Interviewer: An asparagine sits in a loop, ringed by hydrophobic side chains, at this site on FliW, a flagellar biosynthesis protein from Arcobacteraceae.

The target sequence is: MYKVVLPILGFENVETLEIEKLDDLMSFLILGEKTKMSVVNIDGLSKVSFDFQIDEDVLEKLKIKSRDDFNIYFSVVSQNPVEYSIINLVSPIFINEKEKLIGQYVTSEKVEPYLASINKCSTIQ

The starting minibinder, 93 residues long, is: NKYDYKVDEDDSEEEIVELLKKALKESPKAALYFFAQIFLMMLTSGRKWSKEFFKELKELLEEIGEKLEDQDERLAAIAYSFFNMLAAKEILQ

Folding the sequences together gives this model.
């Protein structure tokens, strides 16, 4: 059970959630009884690095003091092949696994989708 | 491809919403595939979309996700990931 300390966009009424790991890359955020959201771990993405500045207040809410304190996820629409996946790079999801804290941060930095599918959206999964 | 709904960046918001409603009447899967095309067009367009457009898309996408929950768990999760992305797009626009 994870405590939501920064709202998940569109799901602002969700205060706690579970995480179901699907494989090395993909997980579900369990936002309700039947409500799940697909997310991908940054470690499964090539050429994506995290260097966004995070407000001190946000770091305190997530109990983050170093990079070892959190993992980074993104909401994802997976495609086949995976190179055409759409990834929400502008709104990373931080997880402090030790403290069981989760939050979604909205960056002001403009980023392009790292993996986007223009021609494969009709073949979801 | 049986679901042949198409969208252009010059289409009116009302036309796009009506087409998405039509796709949803056919099936929630058809609607989800068409929503994916709408969202990709929105990402590549320089156009600003109204608050009413975002509201209508969120409502339809929520309905799509709800209808998919019992049919295909993975497709429902994709609809909810799109919901998260649409909310982010609205904030950053």
């Amino acid at each position: 059970m994870y405590k939501v300390v920064l709202p998940i966009l569109g799901f602002e009424n969700v205060e706690t959630l579970e995480i179901e790991k699907l494989d090395d890359l993909m997980s579900f955020l369990i936002l309700g009884e039947k409500t799940k959201m697909s997310v991908v771990n940054i470690d499964g993405l090539s050429k994506v690095s995290f260097d966004f500045q995070i407000d001190e207040d946000v770091l305190e809410k997530l109990k983050i003091k170093s990079r070892d304190d959190f993992n980074i996820y993104f909401s994802v629409v997976s495609q086949n092949p995976v190179e055409y996946s759409i990834i929400n790079l502008v709104s990373p999801i931080f997880i402090n696994e030790k403290e069981k804290l989760i939050g979604q941060y909205v960056t002001s930095e403009k980023v392009e989708p790292y993996l986007a599918s223009i021609n494969k959206c009709s073949t979801i999964q | 491809n049986k679901y042949d709904y198409k969208v252009d960046e010059d289409d009116s918001e009302e036309e796009i919403v009506e087409l998405l409603k039509k796709a949803l009447k056919e099936s929630p899967k058809a609607a989800l595939y068409f929503f994916a095309q709408i969202f990709l067009m929105m990402l590549t367009s320089g156009r600003k979309w109204s608050k009413e457009f975002f509201k209508e898309l969120k409502e339809l996408l929520e309905e799509i996700g709800e209808k998919l929950e019992d049919q295909d768990e993975r497709l429902a999760a994709i609809a909810y990931s799109f919901f998260n992305m649409l909310a982010a797009k609205e904030i950053l626009q």

How do they meet?

Designer: Every structure and change in binding here comes from a computed prediction of the interface, not a measurement. That asparagine is the target's Asn88. From helix 4, binder Asn84 hydrogen-bonds to it, and to the target's Ser75, Gln104 and Leu9 backbone. Binder Tyr80, Phe82, Phe83 and Met85 pack nearby.

Interviewer: Could the binder replacements Arg74Tyr + Leu75Phe + Leu92Thr give a tighter predicted hold?

Designer: No, a far looser one is predicted. All sit in helix 4. Originally Arg74 grazes target Phe28, Leu75 has no stable partner, and Leu92 rests on target Val90 and Val106. The mutant cannot be placed reliably, so no single replacement can be blamed.

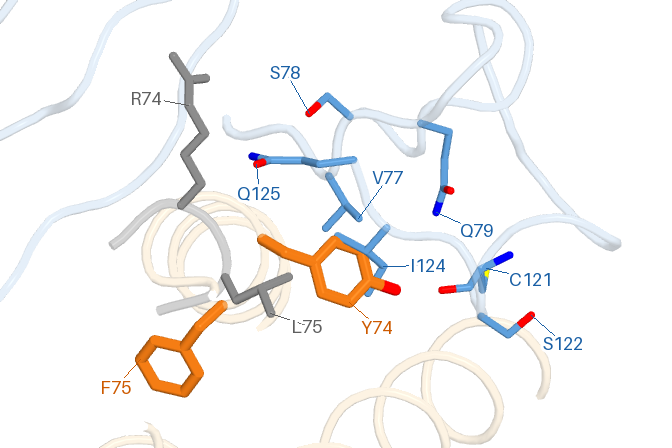
Arg74Tyr + Leu75Phe overlaid on the earlier pose near target Val77 and Gln79, with old side chains gray, new ones orange and target residues blue. Throughout, dashed lines are the polar contacts of just the one model drawn; the text follows the consensus of the predictions, so the two can differ.

Interviewer: Is Ala36Tyr likely to hurt the interaction?

Designer: No, it is predicted to help, and this mutant becomes the incumbent, the design we build on. The alanine in helix 2 makes no lasting contact, whereas tyrosine reaches target Gln79 and Ile86. Binder Phe39 also settles against that isoleucine. The larger ring probably fills unused space beside helix 4.

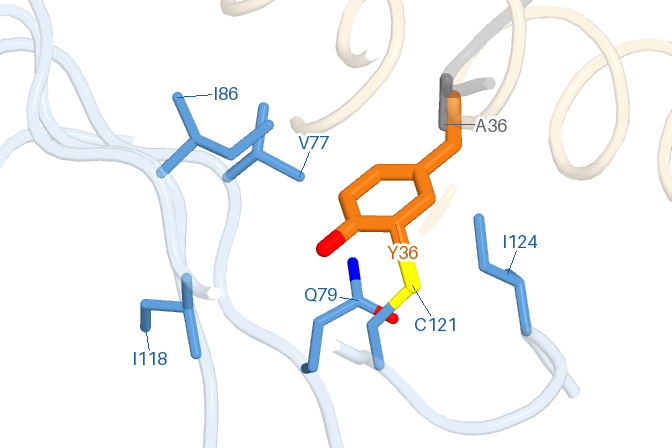
Ala36Tyr with target Val77, Gln79 and Ile86.

Interviewer: Estimate whether Lys89Val improves, impairs or maintains binding.

Designer: It likely maintains predicted binding, so the incumbent stays. This helix 4 lysine only brushes target Tyr114. Valine sits more snugly against it, with no evident benefit.

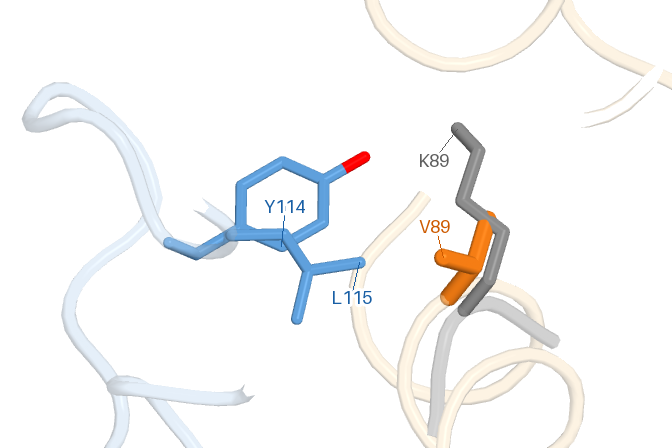
Lys89Val beside target Tyr114 and Leu115.

Interviewer: True or false: relative to the incumbent, Leu32Phe would favor modelled binding.

Designer: False; it is predicted to disfavor binding heavily. Leucine here in helix 2 has no consistent target contact, and phenylalanine just skims target Gln79. Binder Glu73 leaves target Phe28 and Glu20, and binder Tyr80 leaves target Met37. The added bulk may shift how helix 4 sits.

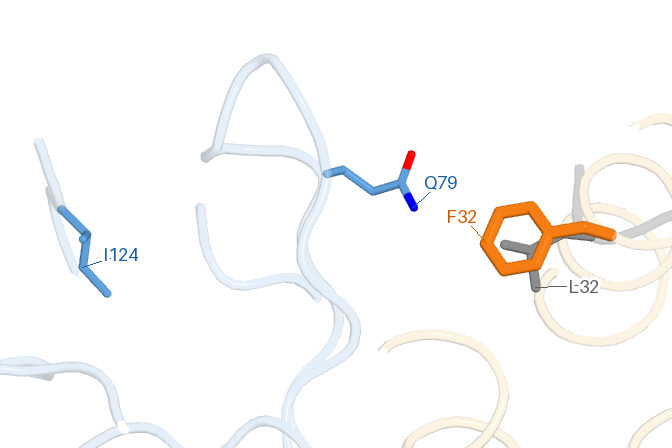
Leu32Phe with target Gln79 and Ile124.

Interviewer: Could Ile78Asp tighten the computed hold?

Designer: Yes, a tighter hold is predicted, and it joins Ala36Tyr in the incumbent. Either side chain lies against target Val77 from helix 4, while binder Phe82 regains a starting contact with target Ile86. Aspartate finds no charged partner, so the contacts explain little of the gain.

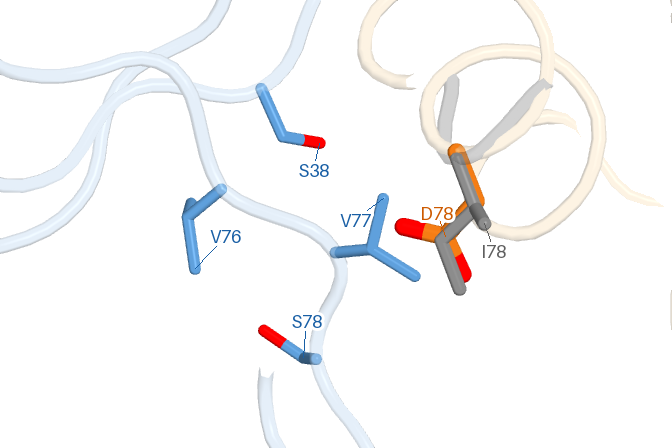
Ile78Asp near target Ser38, Val77 and Ser78.

Interviewer: Would you expect Phe82Gln to hurt the interaction?

Designer: Yes, the prediction is weaker binding. Phenylalanine in helix 4 spans target Val77 and Ile86, but glutamine keeps only Val77. Binder Tyr36 also loses target Gln79, Ile86 and a hydrogen bond to the target's Tyr84 backbone. New contacts, from binder Lys58 to target Gly10 and Phe11 and from binder Asp78 to target Ser38, apparently cannot compensate.

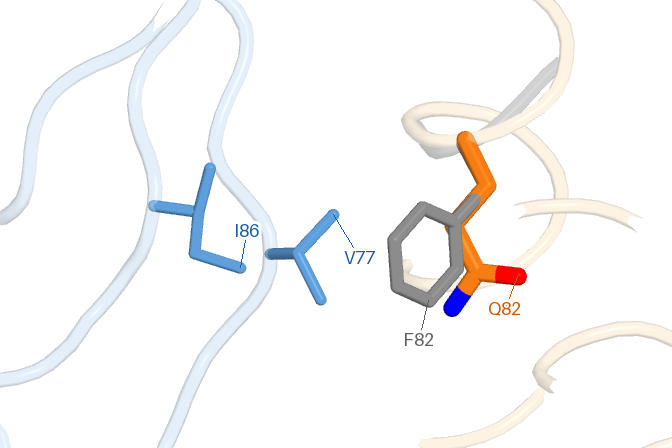
Phe82Gln with target Val77 and Ile86.

Interviewer: Does Leu43Ala improve, impair or maintain binding, by your estimate?

Designer: It is expected to maintain it, and is not adopted. Shortening this helix 2 side chain removes its contact with target Leu115, which therefore seems dispensable.

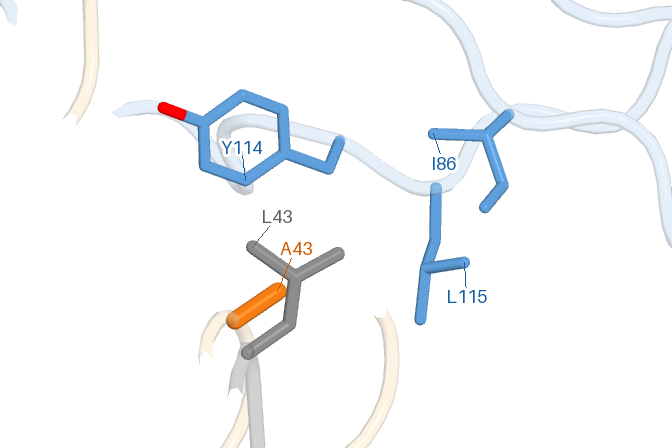
Leu43Ala near target Tyr114 and Leu115.

Interviewer: True or false: Tyr80Thr + Phe83Tyr + Met85Trp would favor predicted binding.

Designer: False; modelled binding falls. Along helix 4, Thr80 loses target Thr35 but hydrogen-bonds to the target's Lys36 backbone, and Tyr83 still covers target Gly10 and Phe11. Met85 nestles among target Val76, Val77, Ile86, Ile87 and Asn88, whereas tryptophan merely grazes Asn88. Binder Leu40 and Phe82 also lose target Ile86. A rigid ring may not fit where flexible methionine does, though that replacement is not isolated.

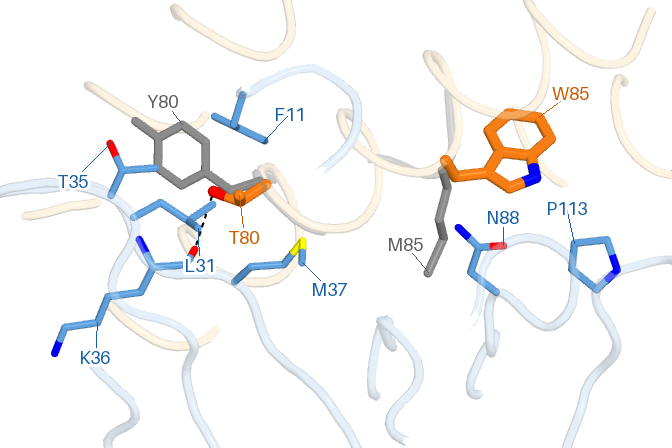
Tyr80Thr + Met85Trp with target Phe11, Lys36, Met37 and Asn88.

Interviewer: Could Phe82Lys give a firmer modelled grip?

Designer: No, a looser one is predicted. Like glutamine, lysine keeps target Val77 and loses Ile86, with the same losses at binder Tyr36 and the same gains elsewhere. Two polar replacements behaving alike suggest that this patch prefers a hydrophobic ring, which may also steady Tyr36.

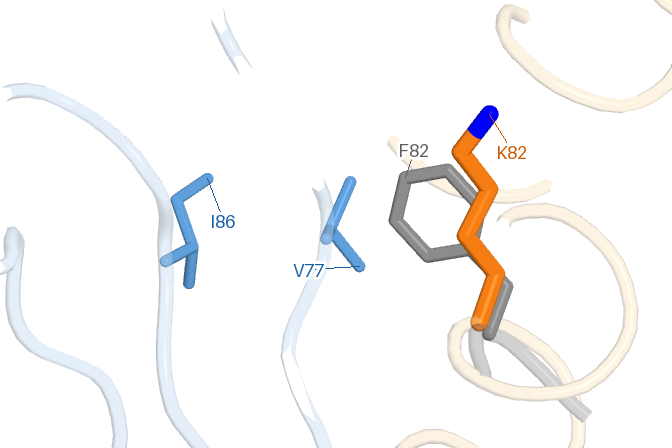
Phe82Lys beside target Val77 and Ile86.

Interviewer: Is Leu43Arg + Arg74Asn + Ile91Glu likely to harm the interaction?

Designer: Yes, severe harm is predicted. In the incumbent, Leu43 meets target Leu115, Arg74 brushes target Phe28, and Ile91, late in helix 4, leans on target Leu9. No dependable arrangement emerges for the mutant. Putting charges against leucines is plausibly costly, but the effects cannot be separated.

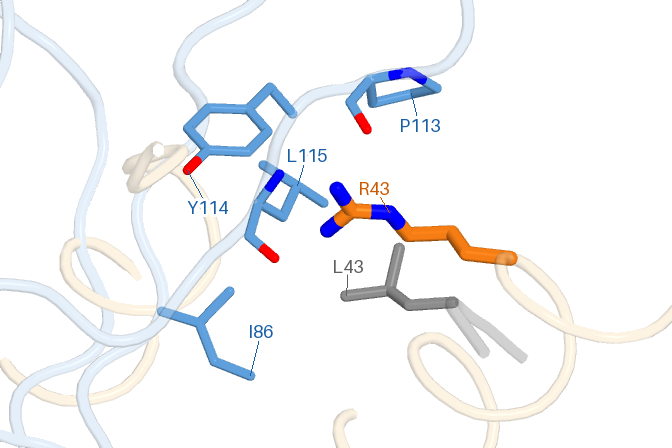
Leu43Arg overlaid on the earlier pose near target Tyr114 and Leu115.

Interviewer: Estimate the effect of Tyr80Phe on binding.

Designer: It likely impairs computed binding. The ring still touches target Phe11, Thr35, Lys36 and Met37. Elsewhere binder Tyr36 loses target Gln79, Tyr84 and Ile86, while binder Lys58, Glu66 and Ala77 gain contacts. The hydroxyl seems to matter, though the local contacts do not show why.

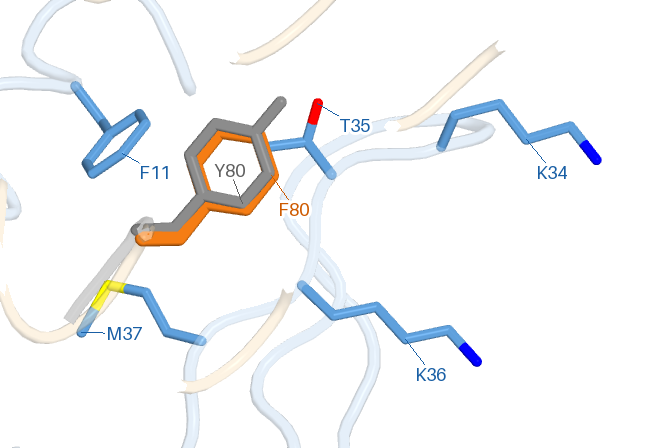
Tyr80Phe among target Phe11, Thr35, Lys36 and Met37.

Interviewer: True or false: Asp78Met + Ser81Trp + Asn84Ala would favor computed binding.

Designer: False; it is predicted to be far worse, with no trustworthy placement. In the incumbent's helix 4, Asp78 touches target Val77, Ser81 hydrogen-bonds to the target backbone at Ser38 and Val76, and Asn84 makes its polar network. Alanine cannot supply those side-chain bonds, and tryptophan probably crowds a tight spot. Any of the replacements could contribute.

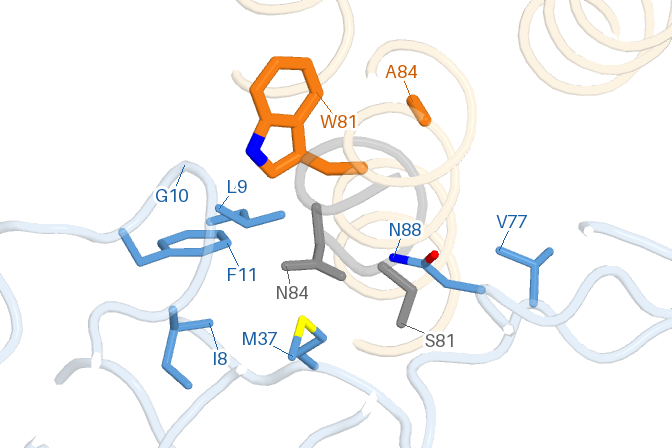
Ser81Trp + Asn84Ala overlaid on the earlier pose near target Leu9, Met37 and Asn88.

Interviewer: Could Leu43Val strengthen the predicted hold?

Designer: No, the modelled hold stays similar, and leucine remains. Valine trades target Leu115 for Tyr114, and binder Leu40 loses target Ile86. As with alanine, a smaller nonpolar residue seems tolerated here.

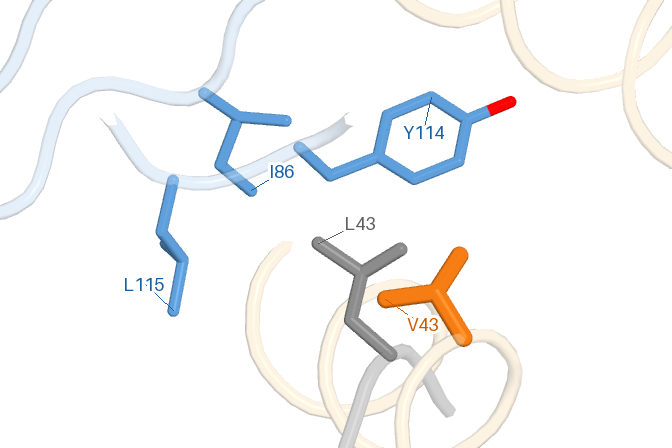
Leu43Val with target Ile86, Tyr114 and Leu115.

Interviewer: Should we expect Glu69Lys to hurt the interaction?

Designer: No, the predicted interaction stays about the same, so it is not kept. Both side chains reach from helix 3 to lie along target Lys34, and lysine adds a hydrogen bond to target Thr35. Charge at this position apparently matters little.

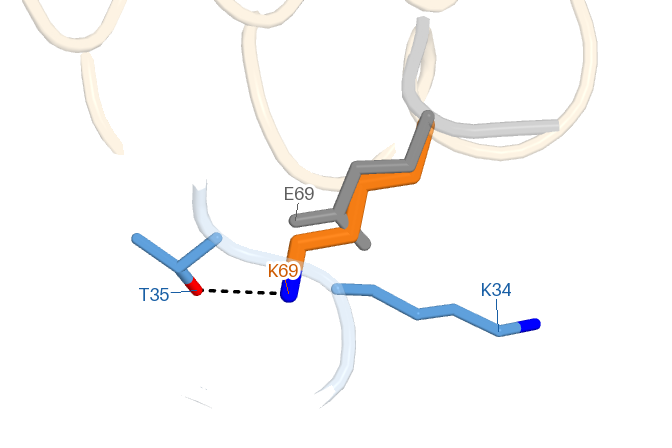
Glu69Lys beside target Lys34 and Thr35.

Interviewer: Estimate whether Phe82Trp + Met85Ala + Ala88Val improves, impairs or maintains binding.

Designer: It is expected to impair it greatly. Trp82 retains target Val77 and Ile86, and Val88, further along helix 4, turns light contact into packing against target Leu9 and Ser91. But Ala85 gives up methionine's broad contact, binder Phe39 and Leu40 leave target Ile86, and binder Asn84 loses its bond to target Asn88. Removing methionine is again a suspect, without proof.

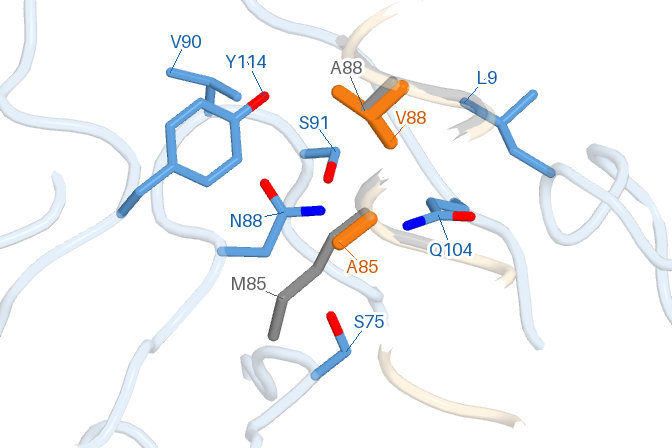
Met85Ala + Ala88Val with target Leu9, Asn88, Ser91 and Tyr114.

Interviewer: True or false: Leu40Gln + Asp70Trp + Leu92Glu would favor modelled binding.

Designer: False; predicted binding drops sharply. In helix 2, Gln40 scarcely reaches target Ile86, where leucine packs. In helix 3, Trp70 forfeits aspartate's salt bridge to target Lys34. Glu92 loses target Val90, an unsuitable partner for a charge. Binder Phe39 and Phe82 also leave target Ile86, so the cost may be shared.

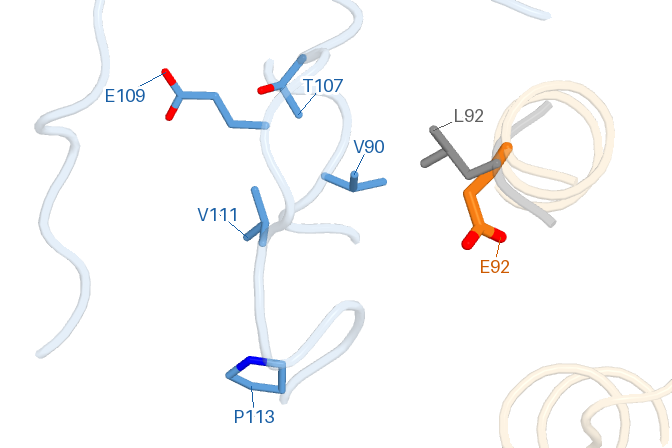
Leu92Glu near target Val90, Glu109 and Val111.

Interviewer: Could Leu92Phe give a tighter computed hold?

Designer: No, a similar hold is predicted, and the incumbent stands. Its leucine touches target Val90, while phenylalanine also reaches Val106 and Val111. Leucine seems to provide enough hydrophobic cover already.

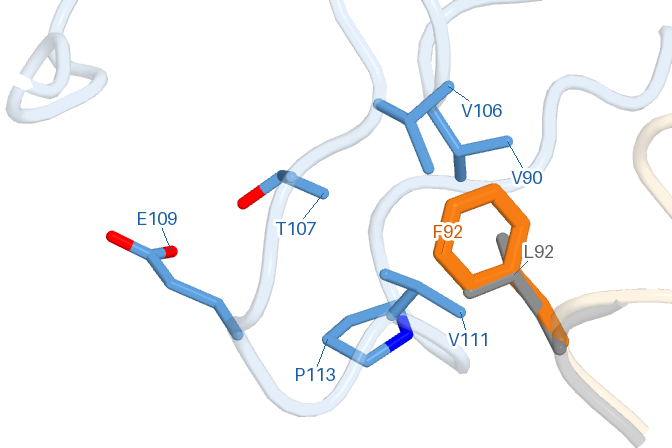
Leu92Phe with target Val90, Val106 and Val111.

Interviewer: Is Ser81Ala + Ala87Val + Ala88Ser likely to hurt the interaction?

Designer: No, it is predicted to help, and all three helix 4 replacements enter the incumbent. Ala81 gives up serine's bonds to the target backbone and sits lightly against that surface. Val87 keeps target Leu9, offering a larger nonpolar group. Where Ala88 only brushes target Leu9 and Asn88, Ser88 hydrogen-bonds to target Asn88 and Ser91. Extending the polar network may help, but the credit belongs to the set.

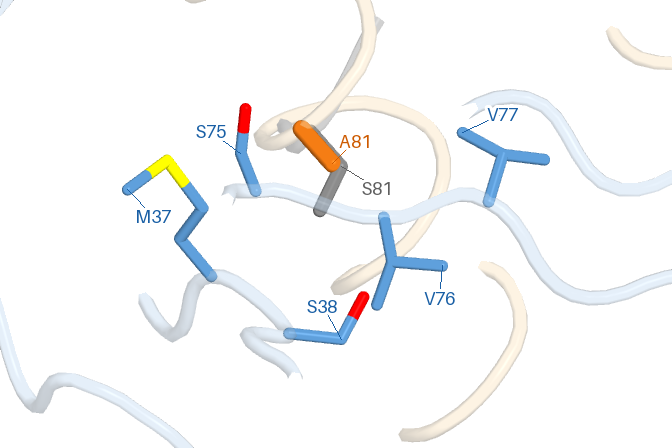
Ser81Ala among target Met37, Ser38, Ser75, Val76 and Val77.

Interviewer: What is your estimate for Gly46Asn?

Designer: It likely maintains predicted binding, and is not carried forward. Neither residue engages the target steadily from this binder loop.

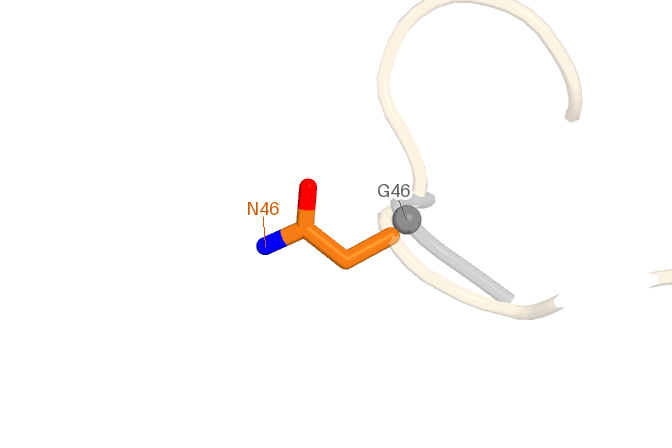
Gly46Asn, with no target residue close enough to draw.

Interviewer: Which design comes out best overall?

Designer: The one carrying Ala36Tyr + Ile78Asp + Ser81Ala + Ala87Val + Ala88Ser. It is predicted to bind far better than the start, with a confidently modelled interface.

Its sequence is: NKYDYKVDEDDSEEEIVELLKKALKESPKAALYFFYQIFLMMLTSGRKWSKEFFKELKELLEEIGEKLEDQDERLAADAYAFFNMLVSKEILQ

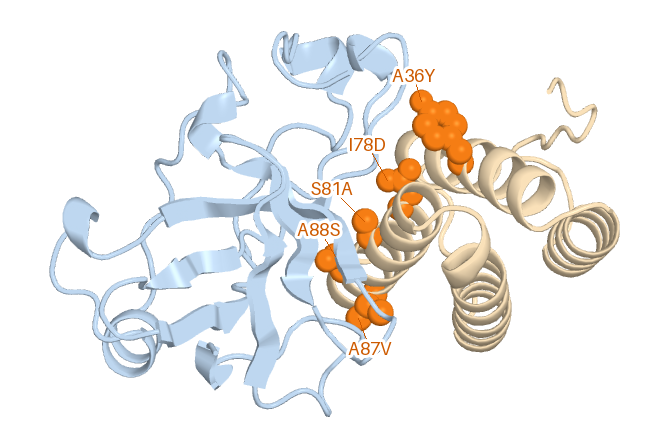
The whole final complex, with the target pale blue, the binder pale orange and side chains that differ from the start as orange spheres.

Interviewer: What does this target want from a binder?

Designer: The predictions favor a helix with a polar center and hydrophobic flanks. Binder Asn84 and Ser88 supply hydrogen bonds around target Asn88, beside a flexible Met85 and a small residue at 81, though that evidence comes from combined replacements. Single replacements support tyrosine at binder positions 36 and 80, phenylalanine over polar residues at 82, and aspartate over isoleucine at 78. The favored design also keeps nonpolar side chains at 39 and 40 against target Ile86, at 83 against target Phe11, at 87 and 91 against target Leu9, and at 92 against target Val90, with binder Asp70 pairing with target Lys34.

The predictions argue against phenylalanine at binder position 32 and, less certainly, against bulk at 81, losing Asn84 or Met85, and polar residues at 40, 91 or 92. Extra contact at 69, 89 or 92 brings no clear predicted gain.